# Reading the interface of a minibinder for ribosomal RNA large subunit methyltransferase H

Our starting design is a 65-residue minibinder that lays two helices, and the loop joining them, against ribosomal RNA large subunit methyltransferase H from Bacteroidota. Every structure and effect on binding here is a computed estimate, plausible but never measured.

The target: MKMVLLLAGKTDQPWIRDGVAEYEKRISKYVRLEIITLPDVKNPGNRPDGWVKSKEAEKMVSFFRSDDHVVLLDERGTDYSTLGLAGWLRKAMMLPSKRIVFVVGGPYGFDPSVTARADHSISLSRLTFSHQVVRLLFAEQLYRVLSVNAGDPYHHE

The starting design: GDDEKEAEKKRQELQTYKEMILYARASEEFGDIPPSPLFFELAKKFFAKVRKNYTKEEIEEYVNQ

Folding the sequences together gives this model.
């Protein structure tokens, strides 16, 4: 099974982009991870937030394959401990899907078309984070969880 | 304009600084598995950049909101 991290728009802060790239290298020891950045919405101008959210959703839905396992990173999703997320990931990797697609939305959240397609939603923390920071924090948690599942030494008991 | 763009950049960087601190603290208080050494290396570099670009007062004023 392959993992995809799908990002709604460019990563604006260079240090976040560089940090995500460093985690991608580390994660590649455990799984095949592809990071896909969807283009920014064109001509947002004075368009309402719902319009931007809808255009982002069109790009996401167009990316999904019918047999993808789609997982949203959403503050309303299931709140896992690190060990809980590790257990969940072990089960998810046994699914018949060829890809697990983790989705980080834009600043306005997810359109109903995306939430209707999603198979699962997870929350990174009890805290709410900006969509740019979520990219780095998820990469960190995924690396941590993969390290736990591999029995690597940096986790503590 | 350029002034508005620069103000937005400052807000984003200071908000990110705040969020990184909250994440690090929450991870320590949660207690089962700490963030990796790479996280702290990245955070340290970012914090040094923020402290170079903004005064202690600017940072504290934003973080304590």
């Amino acid at each position: 099974m392959k993992m995809v991290l799908l990002l709604a728009g460019k990563t604006d802060q260079p240090w976040i982009r560089d940090g995500v790239a460093e985690y991608e290298k580390r994660i590649s020891k455990y799984v095949r991870l592809e990071i896909i950045t969807l283009p920014d919405v064109k001509n947002p101008g004075n368009r309402p937030d719902g319009w931007v959210k809808s255009k982002e959703a069109e790009k996401m839905v167009s990316f999904f394959r019918s047999d993808d396992h789609v997982v949203l990173l959403d503050e309303r999703g299931t709140d896992y401990s690190t060990l809980g997320l590790a257990g969940w990931l072990r089960k998810a990797m046994m699914l018949p899907s060829k890809r697990i697609v983790f989705v980080v939305g834009g600043p306005y959240g997810f359109d109903p078309s995306v939430t209707a397609r999603a198979d699962h939603s997870i929350s990174l923390s009890r805290l709410t984070f900006s969509h740019q920071v979520v990219r780095l924090l998820f990469a960190e948690q995924l690396y941590r969880v993969l390290s736990v599942n591999a029995g690597d030494p940096y986790h503590h008991e | 304009g350029d002034d508005e763009k620069e103000a937005e950049k400052k807000r984003q960087e200071l908000q990110t600084y705040k969020e990184m601190i909250l994440y690090a603290r929450a991870s320590e208080e949660f207690g089962d598995i700490p963030p990796s050494p790479l996280f702290f290396e990245l955070a340290k570099k970012f914090f040094a950049k923020v402290r170079k670009n903004y005064t202690k007062e600017e940072i504290e004023e934003y973080v304590n909101q």

The binder's first helix runs past target Trp15, Val133 and Leu136, and its Tyr23 hydrogen-bonds to target Glu140, Gln141 and Arg144. The loop crosses target Thr82 and Tyr154, while the second helix rests beside the target's own Tyr23 and reaches back to Trp15. We compare each mutant with the incumbent, the best design so far.

## 1. Position 13

What does methionine in place of Glu13 do on the binder's first helix? It comes out ahead in the prediction and becomes the incumbent. Glutamate has no lasting partner, whereas methionine lies against target Trp15, and a flexible nonpolar chain probably suits that broad ring. Nearby, binder Thr16 and Met20 give up their contacts with Trp15, and Thr16 meets target Ile16.

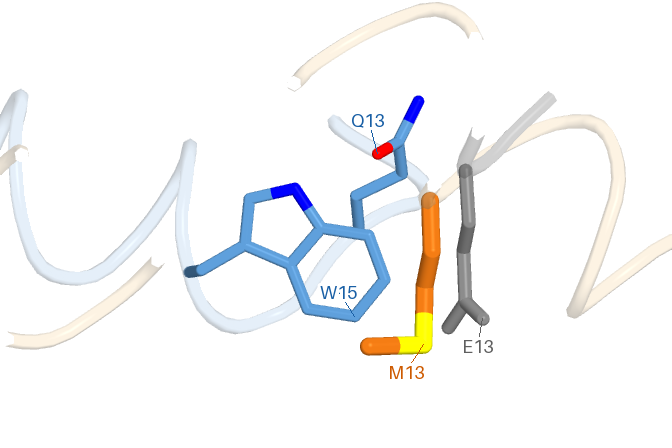
Methionine (orange) in place of binder Glu13 (gray), with target Gln13 and Trp15 in blue. Only one of the repeated predictions is pictured each time, with dashes for its possible hydrogen bonds; the description keeps to bonds found in a majority of the models.

## 2. Position 46

On the second helix, how does leucine in place of Phe46 fare? The mutation is expected to help, and we carry it forward. Both side chains touch target Trp15, so the difference may lie in fit. The smaller leucine perhaps leaves more room around the ring, which binder Thr16 now touches again.

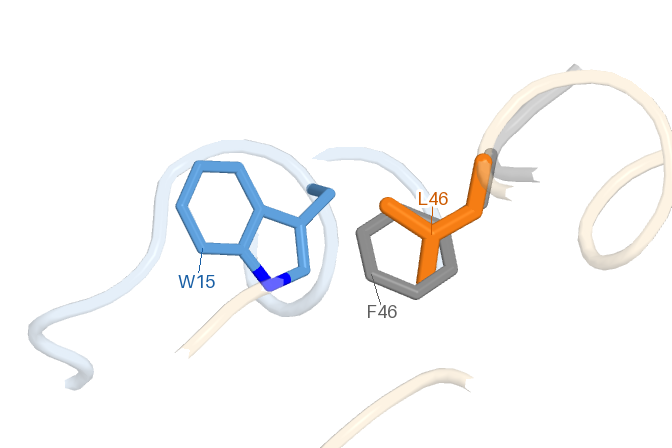
Leucine in place of binder Phe46, beside target Trp15.

## 3. Position 9

Does reversing a charge on the first helix matter, with glutamate in place of Lys9? The prediction is about level, so the incumbent stays. Lysine only grazes target Trp15, and glutamate settles against it, but a charged group probably gains little from an aromatic surface.

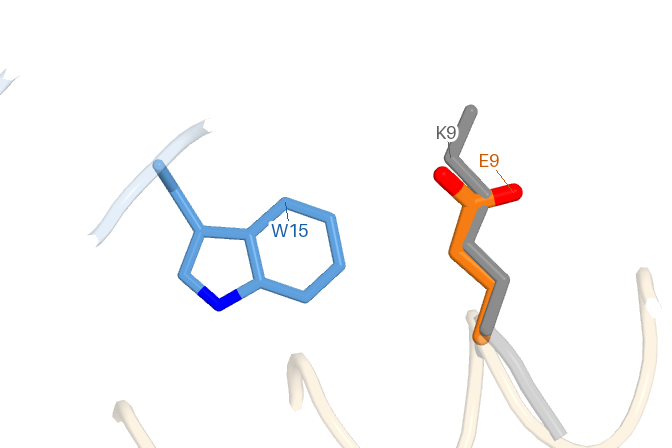
Glutamate in place of binder Lys9, near target Trp15.

## 4. Position 22

What would you expect from methionine in place of Leu22, farther along that helix? No real change is predicted, and leucine remains. Methionine rests on target Leu127, which leucine hardly reaches, while binder Pro35 loses touch with target Glu140. These small shifts may offset each other.

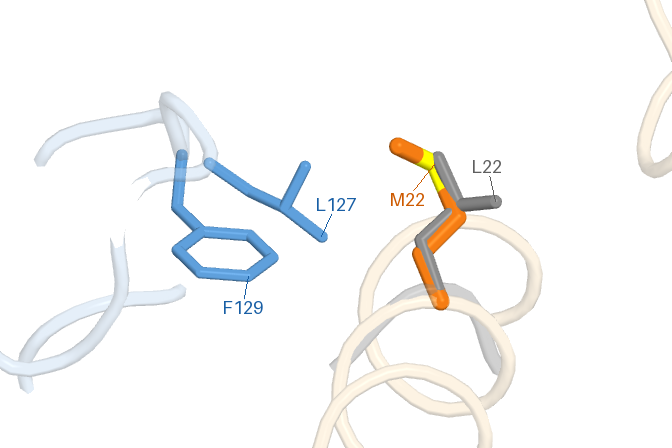
Methionine in place of binder Leu22, with target Leu127 and Phe129.

## 5. Position 38

Near the start of the second helix, what follows from asparagine in place of Leu38? This mutant falls far behind in the prediction and is dropped. Leucine lies across target Glu22, Tyr23 and Arg26, whereas asparagine holds on to none of them. A short polar side chain seems unable to cover the tyrosine ring and the hydrocarbon stems of its charged neighbours.

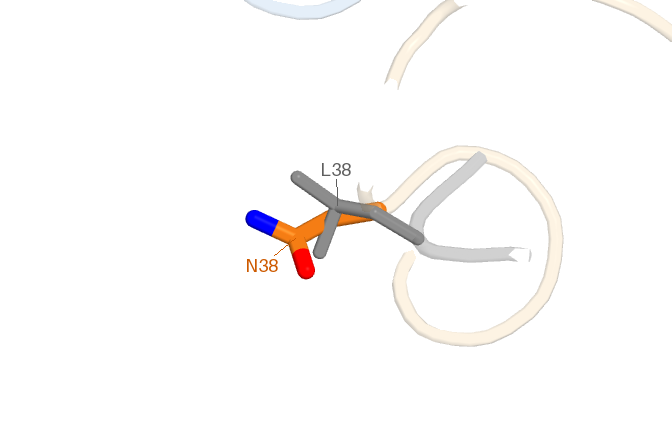
Asparagine in place of binder Leu38, with the earlier binder overlaid on the new pose and no target residue near enough to draw.

## 6. Position 35

How about aspartate in place of Pro35, in the binder's loop? It is expected to hurt badly, so we keep proline. Proline sits against target Glu140, while aspartate merely brushes target Tyr154 and His156. Binder Ile33 also loses its packing against target Thr82, Leu83 and Arg144. Repulsion between the new carboxylate and Glu140 could be displacing the loop.

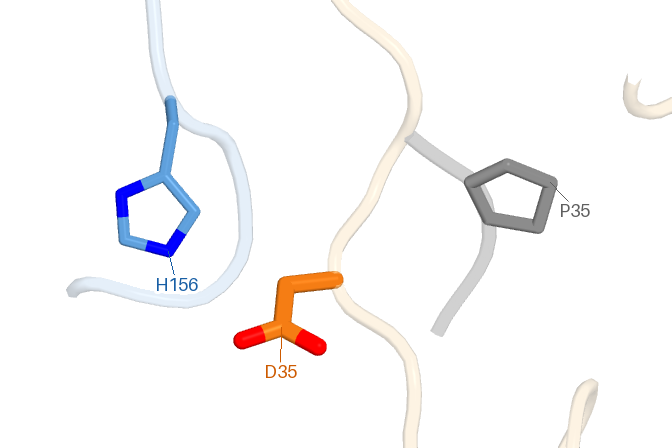
Aspartate in place of binder Pro35, near target His156, with the earlier binder overlaid on the new pose.

## 7. Position 30

Late in the first helix, what is an added hydroxyl worth, with tyrosine in place of Phe30? The predicted result is a tie, and the incumbent holds. Both rings lean on target Arg126, and tyrosine adds a hydrogen bond to it. That bond may do little more than replace one with water.

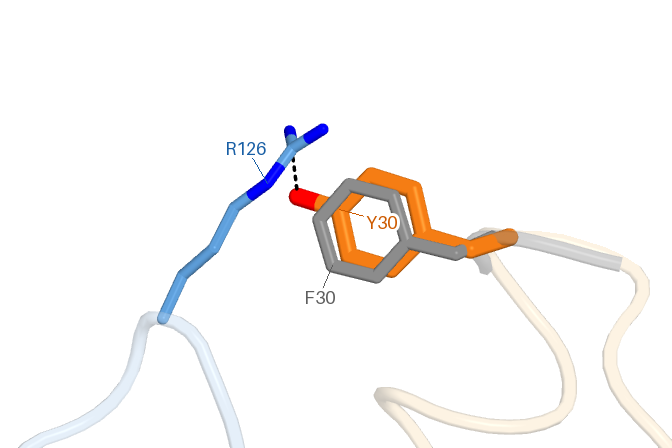
Tyrosine in place of binder Phe30, beside target Arg126.

## 8. Position 10

What if the first helix loses a side chain, with glycine in place of Lys10? The prediction hardly moves, and lysine stays. Neither residue has a steady partner on the target, which likely explains the indifference. Glycine generally destabilizes helices, but no such cost shows here.

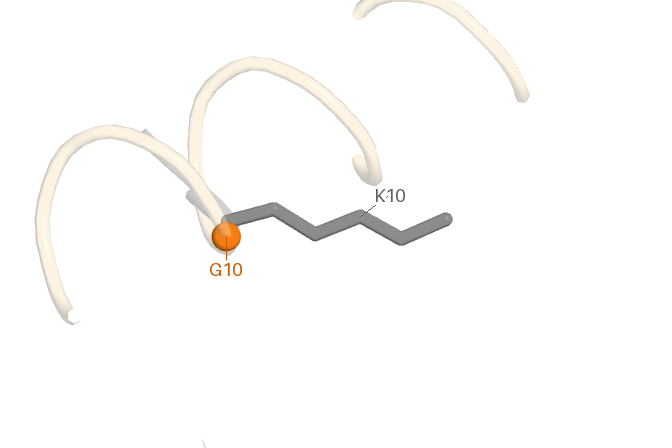
Glycine in place of binder Lys10, with no target residue near enough to draw.

## 9. Position 20

Midway along the same helix, where does asparagine in place of Met20 leave us? Far behind in the prediction, so methionine is retained. Methionine presses against target Leu136, whereas asparagine only skims Val133, Leu136 and Leu137. This nonpolar patch offers an amide no side-chain hydrogen bonds, and the shorter residue probably leaves it poorly filled.

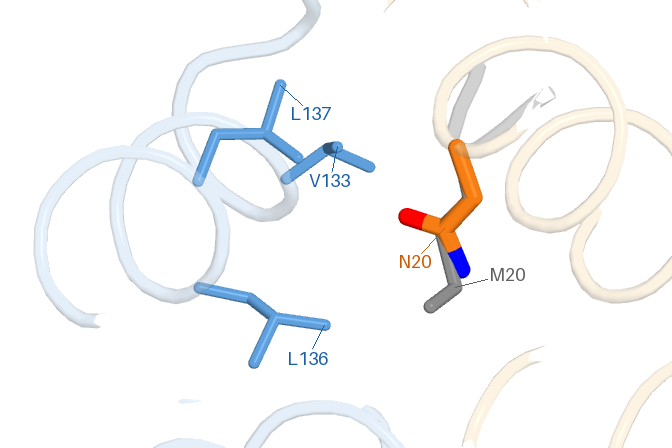
Asparagine in place of binder Met20, with target Val133, Leu136 and Leu137.

## 10. Position 30 again

What happens when a charge replaces a ring, with lysine in place of Phe30? The mutant comes out ahead in the prediction and takes over as incumbent. Contact with target Arg126 gives way to a salt bridge with target Asp79. Since tyrosine makes no difference here, pairing with the acid appears more useful than adding a bond to the arginine.

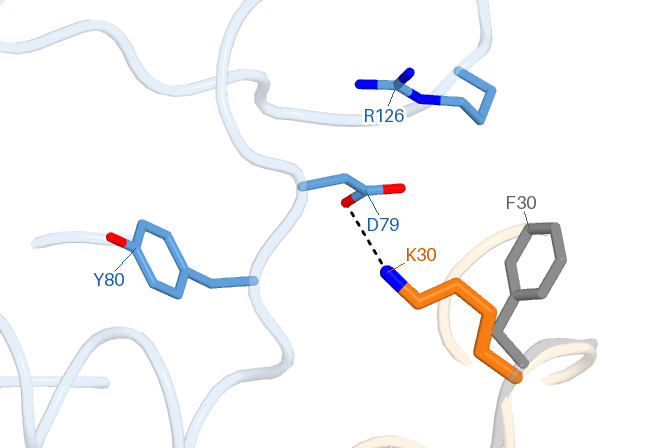
Lysine in place of binder Phe30, with target Asp79, Tyr80 and Arg126.

## 11. Position 46 again

Now go smaller on the second helix: what does alanine in place of Leu46 do? It is expected to hurt, and leucine keeps its place. Alanine loses the contact with target Trp15, and binder Thr16 loses a hydrogen bond to that residue. Leucine thus outranks both a larger and a smaller side chain, suggesting that an intermediate size fits best.

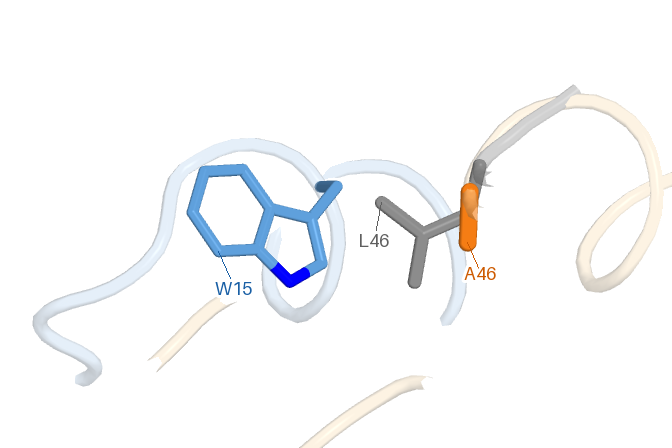
Alanine in place of binder Leu46, with target Trp15.

## 12. Position 38 again

Where would you rank lysine in place of Leu38? It draws level in the prediction, leaving the incumbent unchanged. Lysine preserves the packing against target Tyr23 and Arg26 and forms a salt bridge with Glu22, though its charge sits close to that of Arg26. Its long hydrocarbon stem probably stands in for leucine as asparagine cannot, while the attraction and repulsion may cancel.

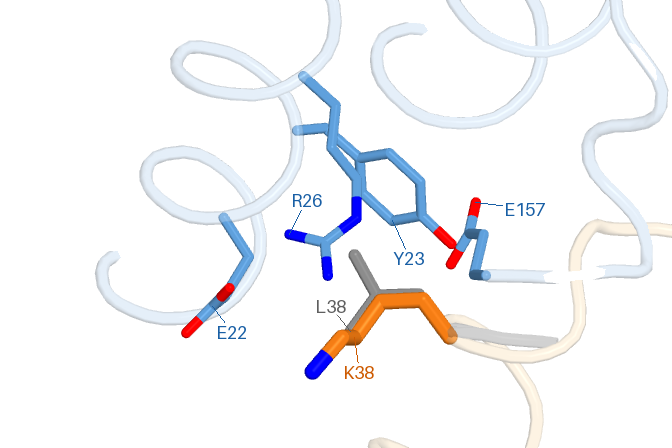
Lysine in place of binder Leu38, with target Glu22, Tyr23, Arg26 and Glu157.

## 13. Position 26

What does more bulk on the first helix bring, with leucine in place of Ala26? It is expected neither to help nor to hurt, so alanine stays. Leucine lies against target Ser125 and Leu127, which alanine scarcely meets. The contacts do not explain why this extra packing earns nothing.

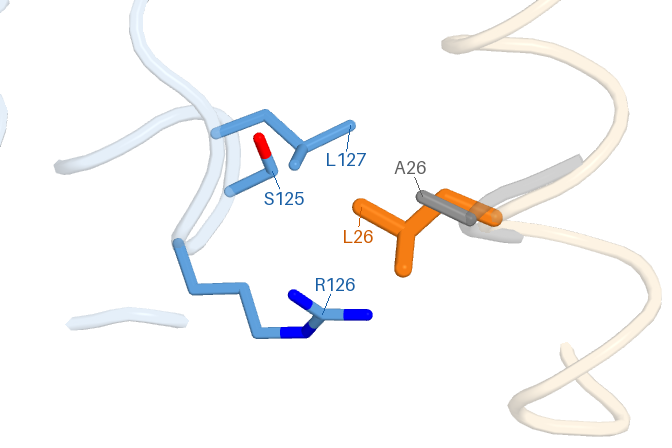
Leucine in place of binder Ala26, with target Ser125, Arg126 and Leu127.

## 14. Position 27

Next door, how does alanine in place of Ser27 compare? The two are about even in the prediction, and serine remains. Its glancing contact with target Arg144 disappears in the mutant, which suggests that the hydroxyl contributes little.

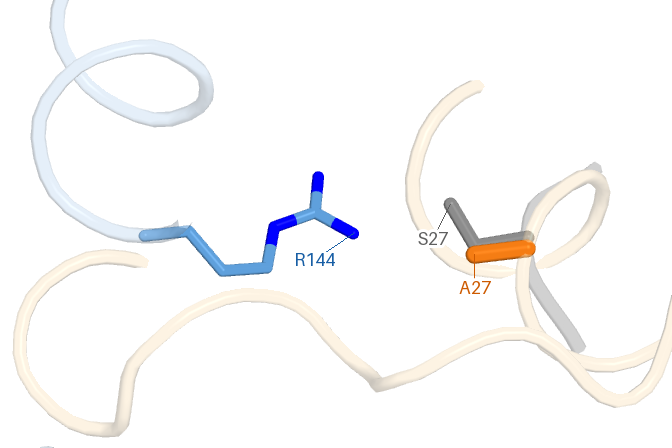
Alanine in place of binder Ser27, near target Arg144.

## 15. Position 35 again

Back in the loop, what do you make of asparagine in place of Pro35? The predicted effect is neutral, and we do not adopt it. Asparagine stays against target Glu140 and hydrogen-bonds to it, while binder Tyr23 loses its bonds to target Glu140 and Gln141. Asparagine resembles aspartate in size, so the earlier setback probably reflects negative charge more than the loss of proline's ring.

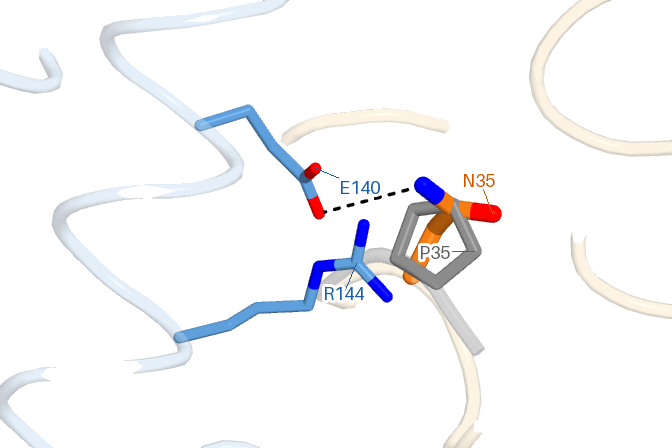
Asparagine in place of binder Pro35, with target Glu140 and Arg144.

## 16. Position 19

What comes of removing a charge from the first helix, with glutamine in place of Glu19? The prediction is essentially unchanged, and so is the incumbent. Glutamine still touches target Phe129 and Val133 and bonds to the backbone of Ser130, although its other contacts with that serine are gone. The charge therefore seems dispensable.

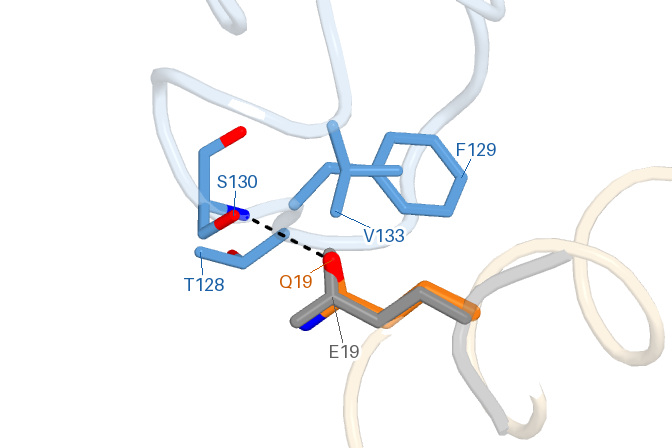
Glutamine in place of binder Glu19, with target Thr128, Phe129, Ser130 and Val133.

## What this target asks of a binder

The best design has methionine in place of Glu13, lysine in place of Phe30 and leucine in place of Phe46. It comes out far ahead of the start in the prediction, with a confidently modelled interface.

Its sequence: GDDEKEAEKKRQMLQTYKEMILYARASEEKGDIPPSPLFFELAKKLFAKVRKNYTKEEIEEYVNQ

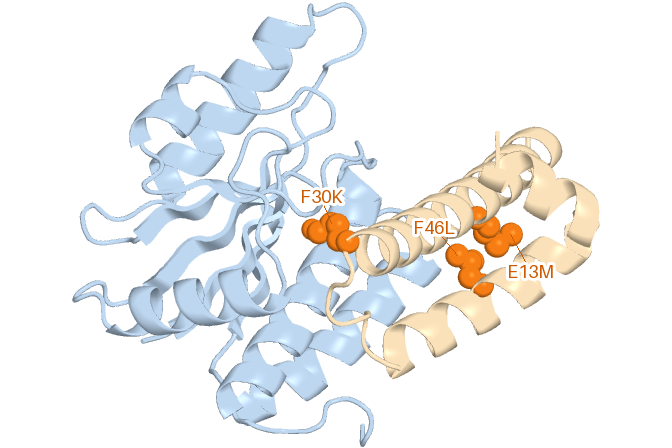
The final complex, with the target pale blue, the binder pale orange and the side chains changed from the start as orange spheres.

The predictions favor nonpolar side chains around target Trp15, with methionine at binder position 13 and leucine at 46. They also favor methionine at 20 against target Leu136, and lysine at 30 to pair with target Asp79. Position 38 appears to need enough hydrocarbon to cover target Tyr23 and Arg26, which either leucine or lysine supplies. Beside target Glu140, position 35 accepts uncharged proline or asparagine. Binder Thr16, Tyr23, Ile33 and Ser36 are also central to the modelled interface, though no mutant tests them directly.

The choices to avoid are asparagine at 20 or 38, aspartate at 35, and a side chain as small as alanine at 46. Extra packing near target Leu127 brings no predicted gain, so the priority is to keep the patches around target Trp15, Tyr23 and Leu136 covered and to match the charges nearby.